# Side-chain substitutions in a minibinder against a pterin diphosphokinase

The target is 2-amino-4-hydroxy-6-hydroxymethyldihydropteridine diphosphokinase from Gammaproteobacteria.

Target sequence: MTAETVFAWVSLGSNHDRHFQIGRALDELAERFGKLTISAIYETQPVGIQVEKCAPFYNLVAGFYTQLSPGELNREFKKIEGDAKYILPADKSVYIRSLDLDLVTYGQVTGLVEGVELPYRQLFKHDFVLLPLAELAPEELAPGTDKTYAELWQEHAHPEQQMQRVNFTWQGRQISAASS

Starting minibinder sequence: MMTDDEVFEEFRRLLDEFLATDEDDVERNPAAQRLAAFARENLPALKRIFGGEFSMGLGPGKAQIVARDRQ

Folding the sequences together gives this model.
């Protein structure tokens, strides 16, 4: 019985303690999957529902080879995400999720697999997924389409989403440099 | 007329309900809508509870709560 090796892209995002959380996530991914292909890291504006103005995110994509299935990957990502318990005044506590990991692609697989929708819906809706991929793998076809990530970027960039590269060092190596 | 303690307990209950969902489309997620509505209606109390500024984002598949005064 031979488990197939598949290349997967994962989207990482954090808007709380974001330098620490992104570094921790990369450590955890490297520990589990070995060598990572890592994009530039971007500061981005939050999407979705906001109550008061939320802090901006760091977003990036990372790629790795794996023999885990999409469902198994999702379970590992949930372990890495973890909910942090914070102690508030008056001995109250709340759980805060400070890190998002989402499987973007799993080879060229499309559709619902083990409860995971592939490719990740946000790939086609938001620049915080598409731009890092288009930079890393411009000539790769997006699953289920006739278009490369570079072509999708040219056709579907959302300038209103305001993204800029940031400086970021991981394990003593600069993996992202701000644009000048 | 809820006390701050009652607001915190209801906020925590609504947050737990939202976190138990697995829906990425927060605009169509009733738990996300209830949580956001409650937080908007009780913002002064939540700011007191969190010791300063309170903000909350409910993004694709996730909830994040950021309080500026964590010390």
């Amino acid at each position: 019985m031979t488990a197939e090796t598949v290349f997967a892209w994962v989207s990482l995002g954090s808007n709380h303690d974001r330098h620490f959380q992104i570094g921790r996530a990369l450590d955890e991914l490297a520990e589990r999957f070995g060598k990572l292909t890592i994009s530039a890291i971007y500061e981005t504006q939050p999407v979705g529902i906001q109550v008061e103005k939320c802090a901006p995110f760091y977003n990036l994509v990372a790629g790795f080879y794996t023999q885990l299935s999409p469902g198994e990957l999702n379970r590992e990502f949930k372990k890495i995400e973890g909910d942090a318990k914070y102690i508030l005044p008056a001995d109250k506590s709340v759980y805060i999720r400070s890190l998002d990991l989402d499987l973007v692609t799993y080879g060229q697989v499309t559709g619902l697999v083990e409860g995971v929708e592939l490719p990740y819906r946000q790939l086609f809706k938001h620049d915080f997924v598409l731009l890092p991929l288009a930079e890393l793998a411009p000539e790769e076809l997006a699953p289920g389409t006739d278009k490369t990530y570079a072509e999708l970027w040219q056709e579907h960039a959302h300038p209103e989403q305001q993204m800029q590269r940031v400086n970021f060092t991981w394990q003593g190596r600069q993996i992202s440099a701000a644009s000048s | 007329m809820m006390t701050d303690d009652e607001v915190f307990e209801e906020f925590r209950r609504l947050l737990d309900e939202f976190l138990a969902t697995d829906e990425d489309d927060v605009e169509r997620n009733p738990a996300a809508q209830r949580l956001a509505a409650f937080a908007r209606e009780n913002l002064p109390a939540l700011k007191r509870i969190f010791g300063g500024e309170f903000s909350m984002g409910l993004g694709p598949g996730k909830a994040q709560i950021v309080a500026r005064d964590r010390q």

All structures and binding outcomes here are computed predictions, not laboratory measurements.

## 1. K62→D + I65→S

In the binder's second strand, K62 lies against target D100 and forms a salt bridge with D102, while binder I65 grazes target I96. The computed result is far weaker binding than for the reference, meaning the best design so far, here the starting sequence. The variant cannot be placed reliably on the target and is discarded. Repulsion between the new aspartate and the target's aspartates is a likely cause, although the serine may contribute.

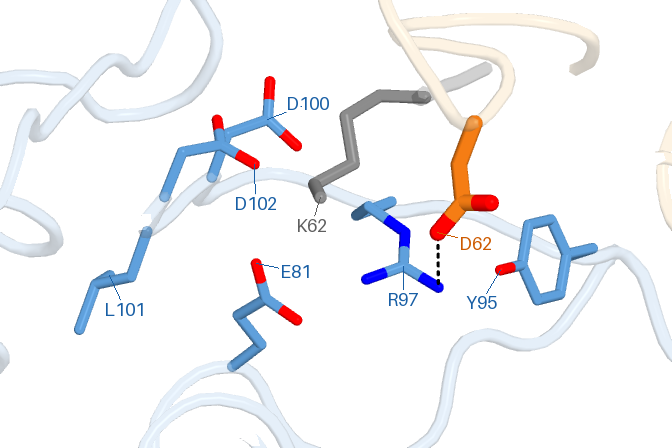
Binder K62→D, with the old side chain in gray, the new one in orange, and target residues including R97, D100 and D102 in blue. Each close-up shows one of several predicted models, with close polar atoms joined by dashes; some don't hold up in repeat predictions, and the text doesn't count them.

## 2. D25→E + F50→P + M56→I

Binder loop residue D25 has no lasting partner, F50 in the second helix rests on target L88 and V94, and M56 in the first strand holds target V51 through packing and a backbone hydrogen bond. When all three change, predicted binding worsens greatly, and the reference stands. No dependable complex emerges. Proline may disrupt the helix, and branched isoleucine may fit V51 poorly, but their effects cannot be separated.

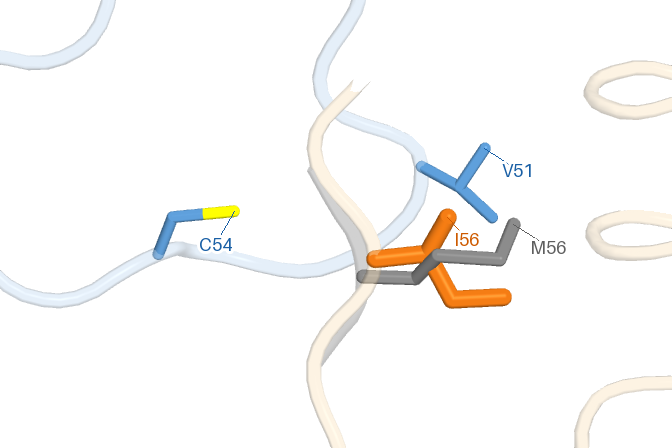
Binder M56→I beside target V51 and C54.

## 3. L19→Q

L19, in the binder's first helix, makes no persistent contact with the target. With glutamine there, the binder is expected to bind about as well as before, and leucine stays. The new side chain only brushes target Y95, which suggests a peripheral position.

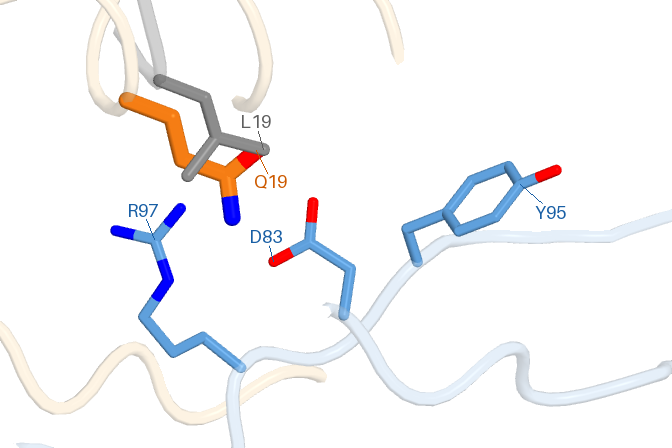
Binder L19→Q with target D83, Y95 and R97.

## 4. G57→L

G57, in the binder's first strand, has only glancing contact with target I49 and C54. With G57→L, the modelled complex seems more tightly bound, and this variant becomes the reference. The leucine settles against target P46, G48 and F57. It probably covers a largely nonpolar patch that glycine, having no side chain, leaves open.

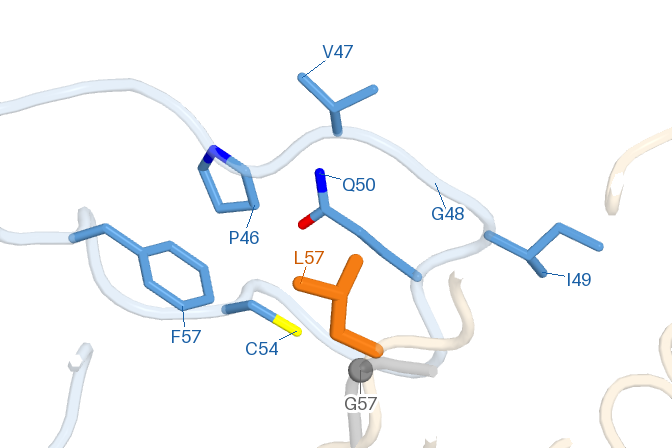
Binder G57→L among target P46, G48, I49, C54 and F57.

## 5. D5→E + R40→T

Binder D5, in the first helix, forms a salt bridge with target K92. Binder R40, in the second, hydrogen-bonds to the backbone of target Q50 and leans on V51. Computed binding is essentially unaltered, and neither substitution is kept. Both new residues make only faint contacts, while binder R12 gains a hydrogen bond to the backbone of target S93. Either the lost interactions are worth little or the new one compensates.

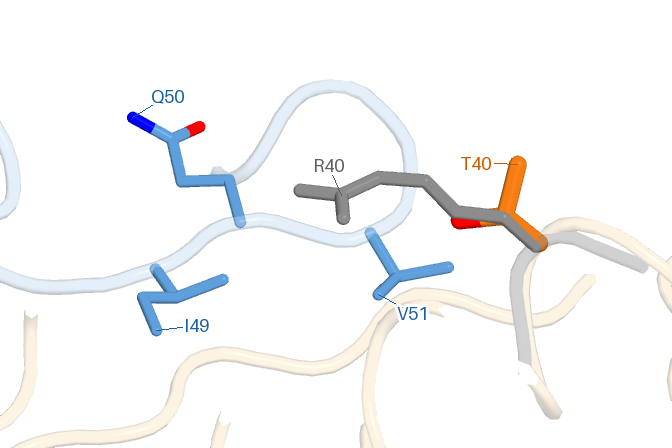
Binder R40→T near target I49, Q50 and V51.

## 6. E27→Y

Binder loop residue E27 skims target G48 and I49. When tyrosine takes its place, predicted binding holds, and the reference is unchanged. The tyrosine lies against both residues and hydrogen-bonds to the G48 backbone. The added contacts bring no evident benefit, for reasons the structure does not reveal.

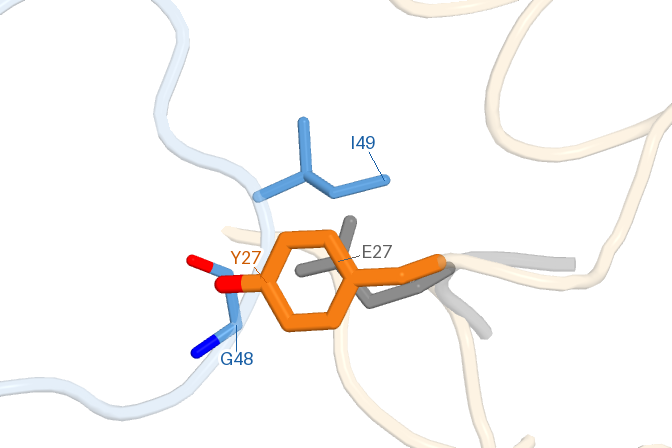
Binder E27→Y alongside target G48 and I49.

## 7. F8→N

F8, in the binder's first helix, sits against target L88 and K92. The asparagine variant ends up with about the same predicted binding and is not adopted. Asparagine only just reaches target L88 and P89. Binder D5 also loses its salt bridge, and binder F50 and A67 lose their packing with target V94 and Y86, respectively. These contacts appear to contribute little.

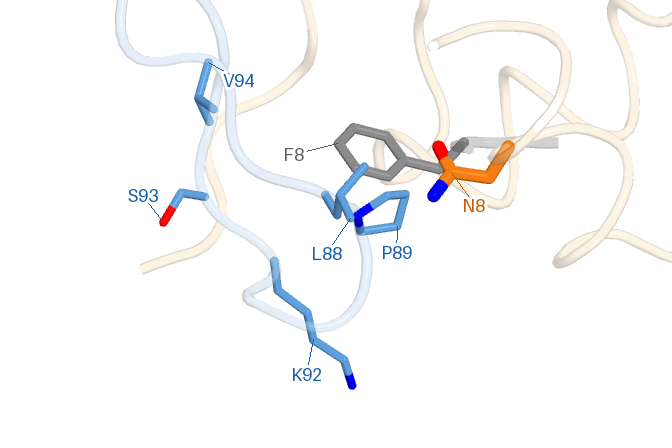
Binder F8→N with target L88, P89 and K92.

## 8. E9→K + L58→Y

Binder E9, in the first helix, forms a salt bridge with target K92, and binder L58, in the first strand, pairs backbone to backbone with target I49. With both substitutions, the modelled complex seems far more loosely bound, so they are dropped. Its geometry is too uncertain to read. Lysine could repel K92, or the bulky tyrosine could disturb the strand pairing.

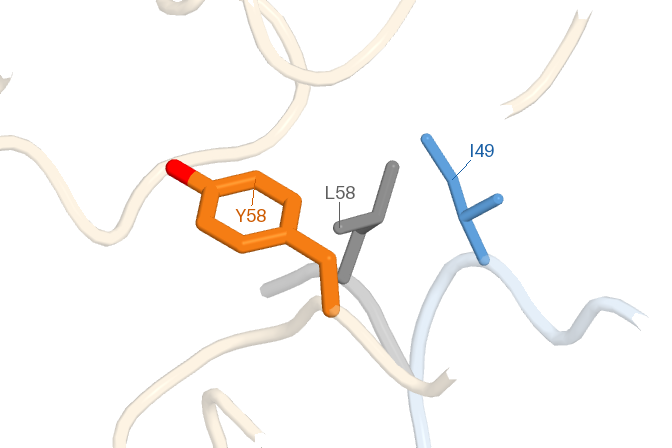
Binder L58→Y next to target I49.

## 9. F50→L + P60→Y

Binder F50 contacts target L88 and V94, while P60, in the loop after the binder's first strand, lightly meets target Q122. The calculation gives much the same binding, and the reference remains. Leucine keeps the V94 contact. Tyrosine reaches target V47, Q122, H126 and F128, hydrogen-bonding to H126, and binder K47 gains packing with target E52. A gain at one site may offset a loss at the other, or both may be neutral.

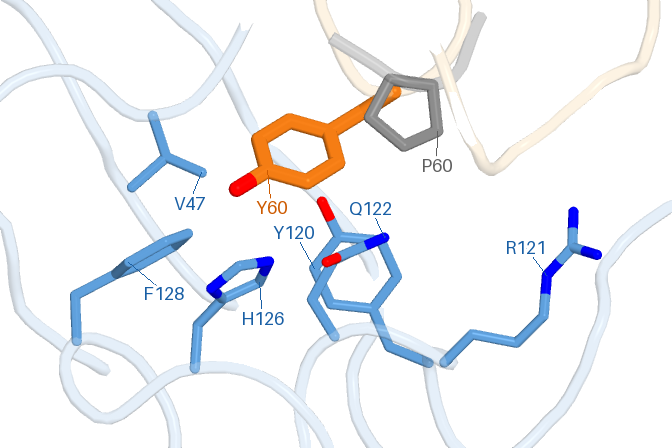
Binder P60→Y with target V47, Q122, H126 and F128.

## 10. M56→W

Binder M56 both nestles against target V51 and shares a backbone hydrogen bond with it. On changing it alone to tryptophan, predicted binding worsens sharply, so methionine is retained. No trustworthy bound arrangement is found. The large, rigid indole probably cannot fit while the backbones stay paired. A need for a slim, flexible side chain would also agree with variant 2, which contains isoleucine here.

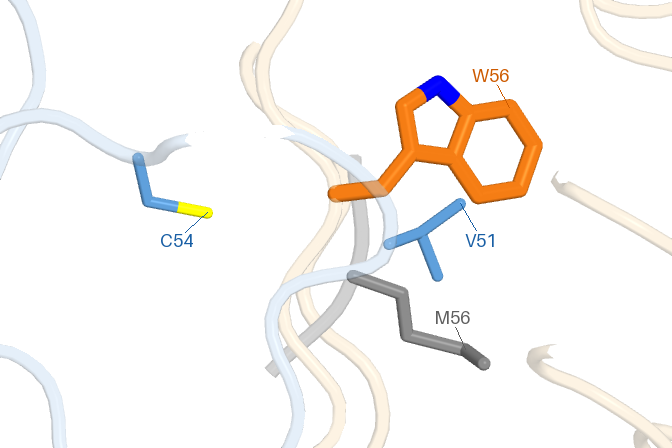
Binder M56→W beside target V51 and C54.

## 11. R40→Q + F54→L + D69→L

Binder R40 engages target Q50 and V51. F54, in the binder's first strand, grazes target V51 and E52, and its loop residue D69 grazes target Y86. This variant is predicted to bind far worse and is set aside.

Glutamine loses the hydrogen bond, L54 hardly reaches target E52, and L69 meets target K92. The first strand gains contacts, but binder A39, L43 and A67 lose theirs with target V51, E52 and Y86, respectively. The binder may be seated differently, perhaps because F54 supports its fold. Loss of arginine alone is an unlikely explanation, given variant 5.

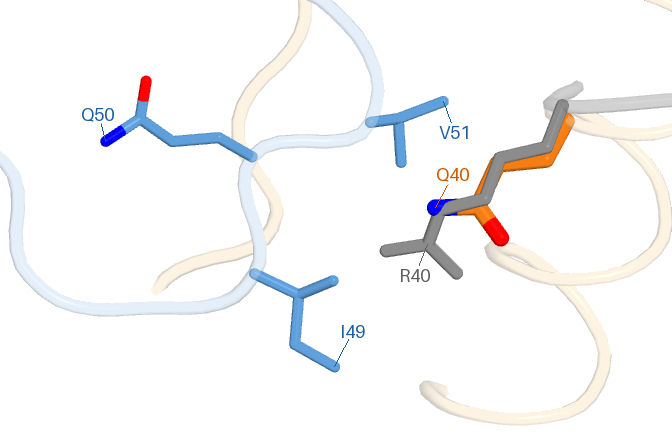
Binder R40→Q near target I49, Q50 and V51.

## 12. R40→N

Here binder R40, with its hydrogen bond to the backbone of target Q50, is the only residue replaced. With asparagine, the modelled complex seems just as tightly bound, and the reference keeps arginine. The hydrogen bond disappears, contact with target V51 persists, and binder K47 gains packing against target E52. That hydrogen bond therefore looks dispensable.

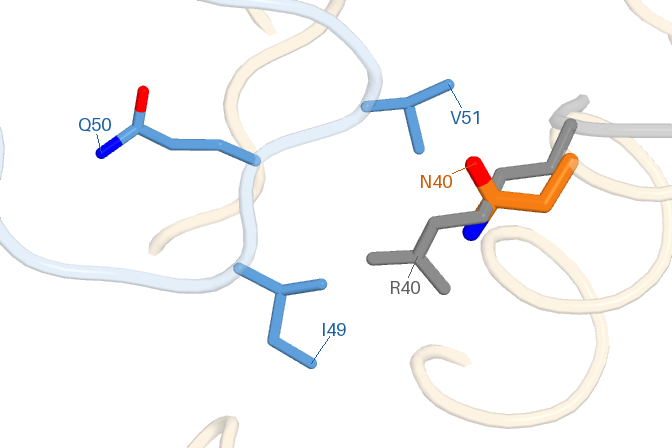
Binder R40→N with target I49, Q50 and V51.

## 13. A67→V

A67, in the binder's second strand, rests against target Y86. Computed binding for valine is about level with the reference, so alanine stays. Contact with Y86 loosens, binder K47 loses its salt bridge to target E52, and binder K62 comes near the like-charged target R97. These shifts look unfavorable but apparently cost little.

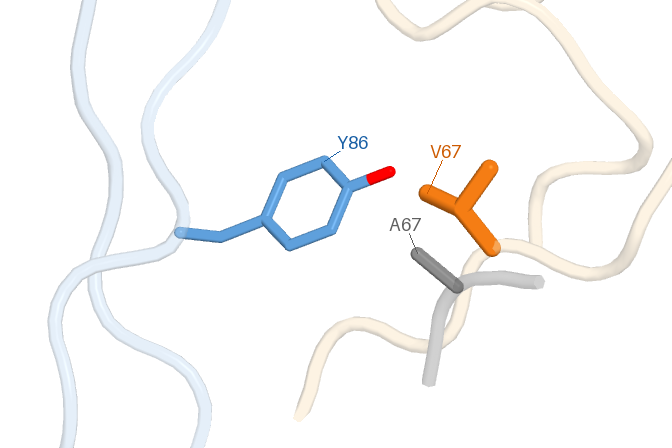
Binder A67→V next to target Y86.

## 14. D5→L + S55→D + L58→S

Binder D5 pairs with target K92. In the binder's first strand, S55 skirts target V51 through C54, and L58 bonds to the backbone of target I49. Under these substitutions, predicted binding falls steeply, and none is carried forward. The binder has no well-defined placement. Aspartate may repel target E52, and serine may support the strand less well than leucine. The D5 salt bridge is a weaker suspect, since variants 5 and 7 tolerate its loss.

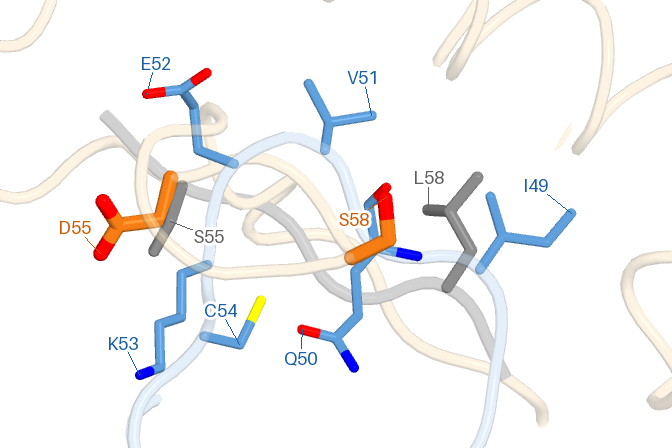
Binder S55→D + L58→S, overlaid on the reference's pose, with target I49 through C54.

## 15. Q64→L

In the reference, Q64 of the binder's second strand has marginal contact with target N15 and R97. As for leucine here, the binder is expected to bind about as well as before, and the substitution is not kept. Leucine presses against target F57 and R97, while binder D5 loses its salt bridge and binder A67 its packing with target Y86. The local gain may be too small to matter.

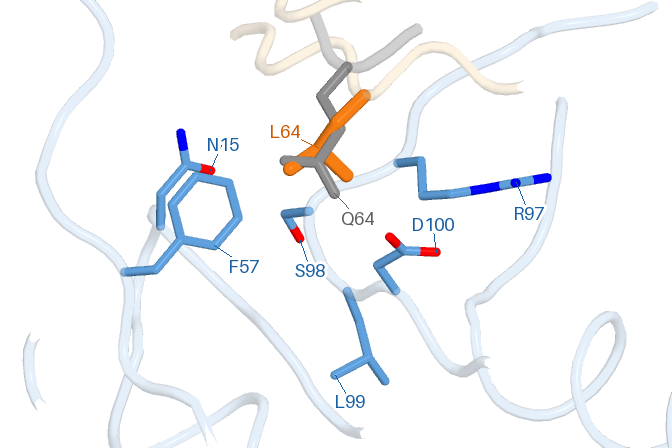
Binder Q64→L among target N15, F57, R97 and D100.

## 16. L57→E

Binder L57, introduced in variant 4, covers target P46, G48 and F57. With glutamate, the modelled complex seems much more loosely bound, and leucine is retained. Glutamate touches the same residues, adds target C54 and even hydrogen-bonds to the G48 backbone. The likely penalty is the removal of water from a charged group in a mostly nonpolar site, which the extra contacts do not repay.

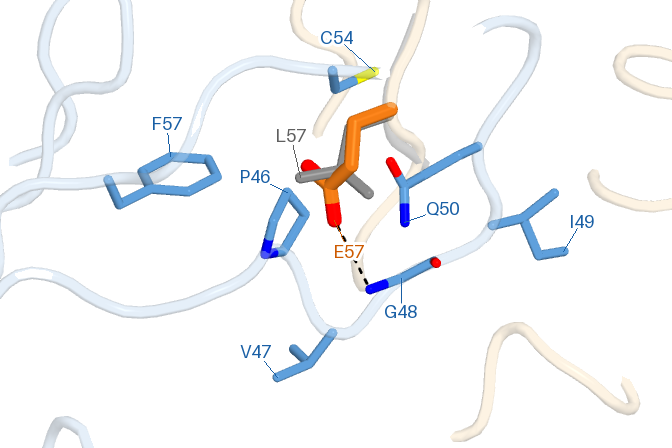
Binder L57→E among target P46, G48, C54 and F57.

## 17. R28→K + K62→R + Q64→F

Binder loop residue R28 has no regular target partner. Binder K62 forms a salt bridge with target D102 and a hydrogen bond with Y120, and binder Q64 brushes target N15 and R97. The computed outcome is tighter binding, and all three substitutions enter the reference.

K28 remains uninvolved. R62 forms salt bridges with target D100 and D102, though close to the positive R97, and F64 lies against target F57, R97 and D100. Binder D5 also gains packing with target K92. Aromatic packing and fuller charge pairing are both plausible causes, but neither is isolated.

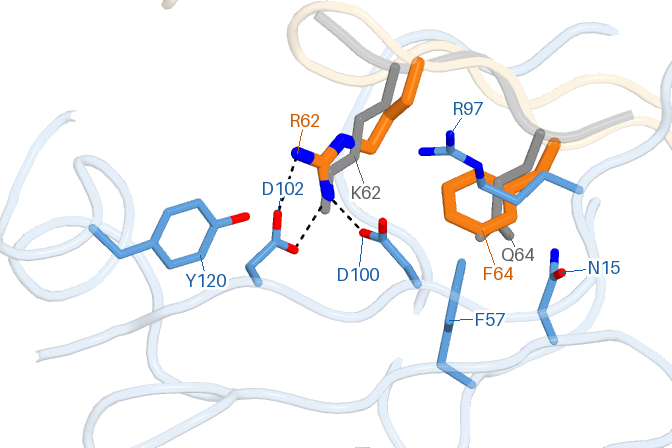
Binder K62→R + Q64→F with target F57, R97, D100 and D102.

## 18. G59→T + R62→K

G59, in the binder's first strand, makes no sustained contact, while binder R62 bridges target D100 and D102 near R97. When both are substituted, predicted binding improves, and the variant becomes the reference. Lysine keeps the salt bridges without the close approach to R97, threonine lightly touches target V47, and binder D24 loses its packing with target R121. Reduced repulsion, a stiffer strand, or both could explain the gain.

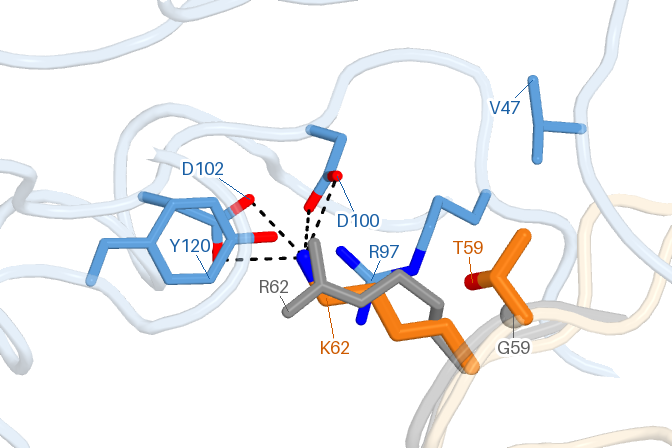
Binder G59→T + R62→K with target V47, R97, D100 and D102.

## The resulting design

Variant 18 is the best overall, with far stronger predicted binding than the start and a confidently modelled interface. It carries R28→K + G57→L + G59→T + Q64→F, with position 62 back at lysine.

Final sequence: MMTDDEVFEEFRRLLDEFLATDEDDVEKNPAAQRLAAFARENLPALKRIFGGEFSMLLTPGKAFIVARDRQ

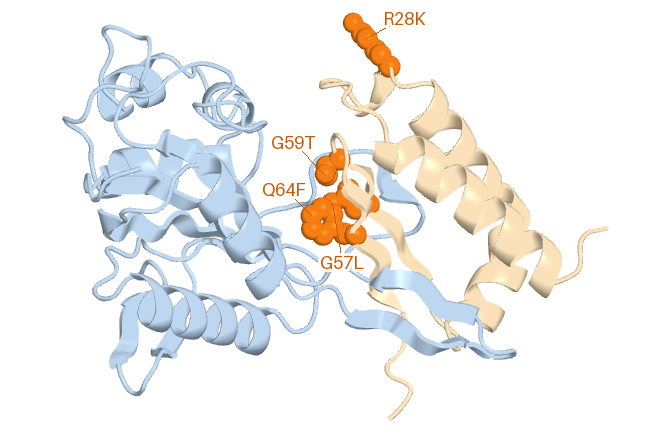
The whole final complex, with the target in pale blue, the binder in pale orange, and side chains that differ from the start as orange spheres.

## What this target wants from a binder

The predictions favor a first strand whose positions 56 and 58 pair with the backbone of target V51 and I49. Methionine and leucine suit these sites, although L58 is only ever replaced alongside other residues. Between them, position 57 favors a nonpolar side chain against target P46, G48 and F57, and leucine there is the only gain traced to a single substitution.

In the second strand, the predictions favor a positive residue at 62 facing target D100 and D102. The best combination has lysine there, phenylalanine at 64 against target F57 and R97, and threonine nearby at 59, though their separate contributions are unresolved.

Binder positions 8, 19, 27 and 67 tolerate the replacements tried, as does 40 with asparagine or threonine, and added contacts at 27 or 60 bring no clear reward. The models argue most directly against tryptophan at 56 and a negative charge at 57. Less certainly, they disfavor acids at 55 or 62, lysine at 9, proline in the second helix, and replacement of F54 or L58. Overall, they favor preserving the paired backbone and matching each side chain to the polarity of its site over simply adding contacts.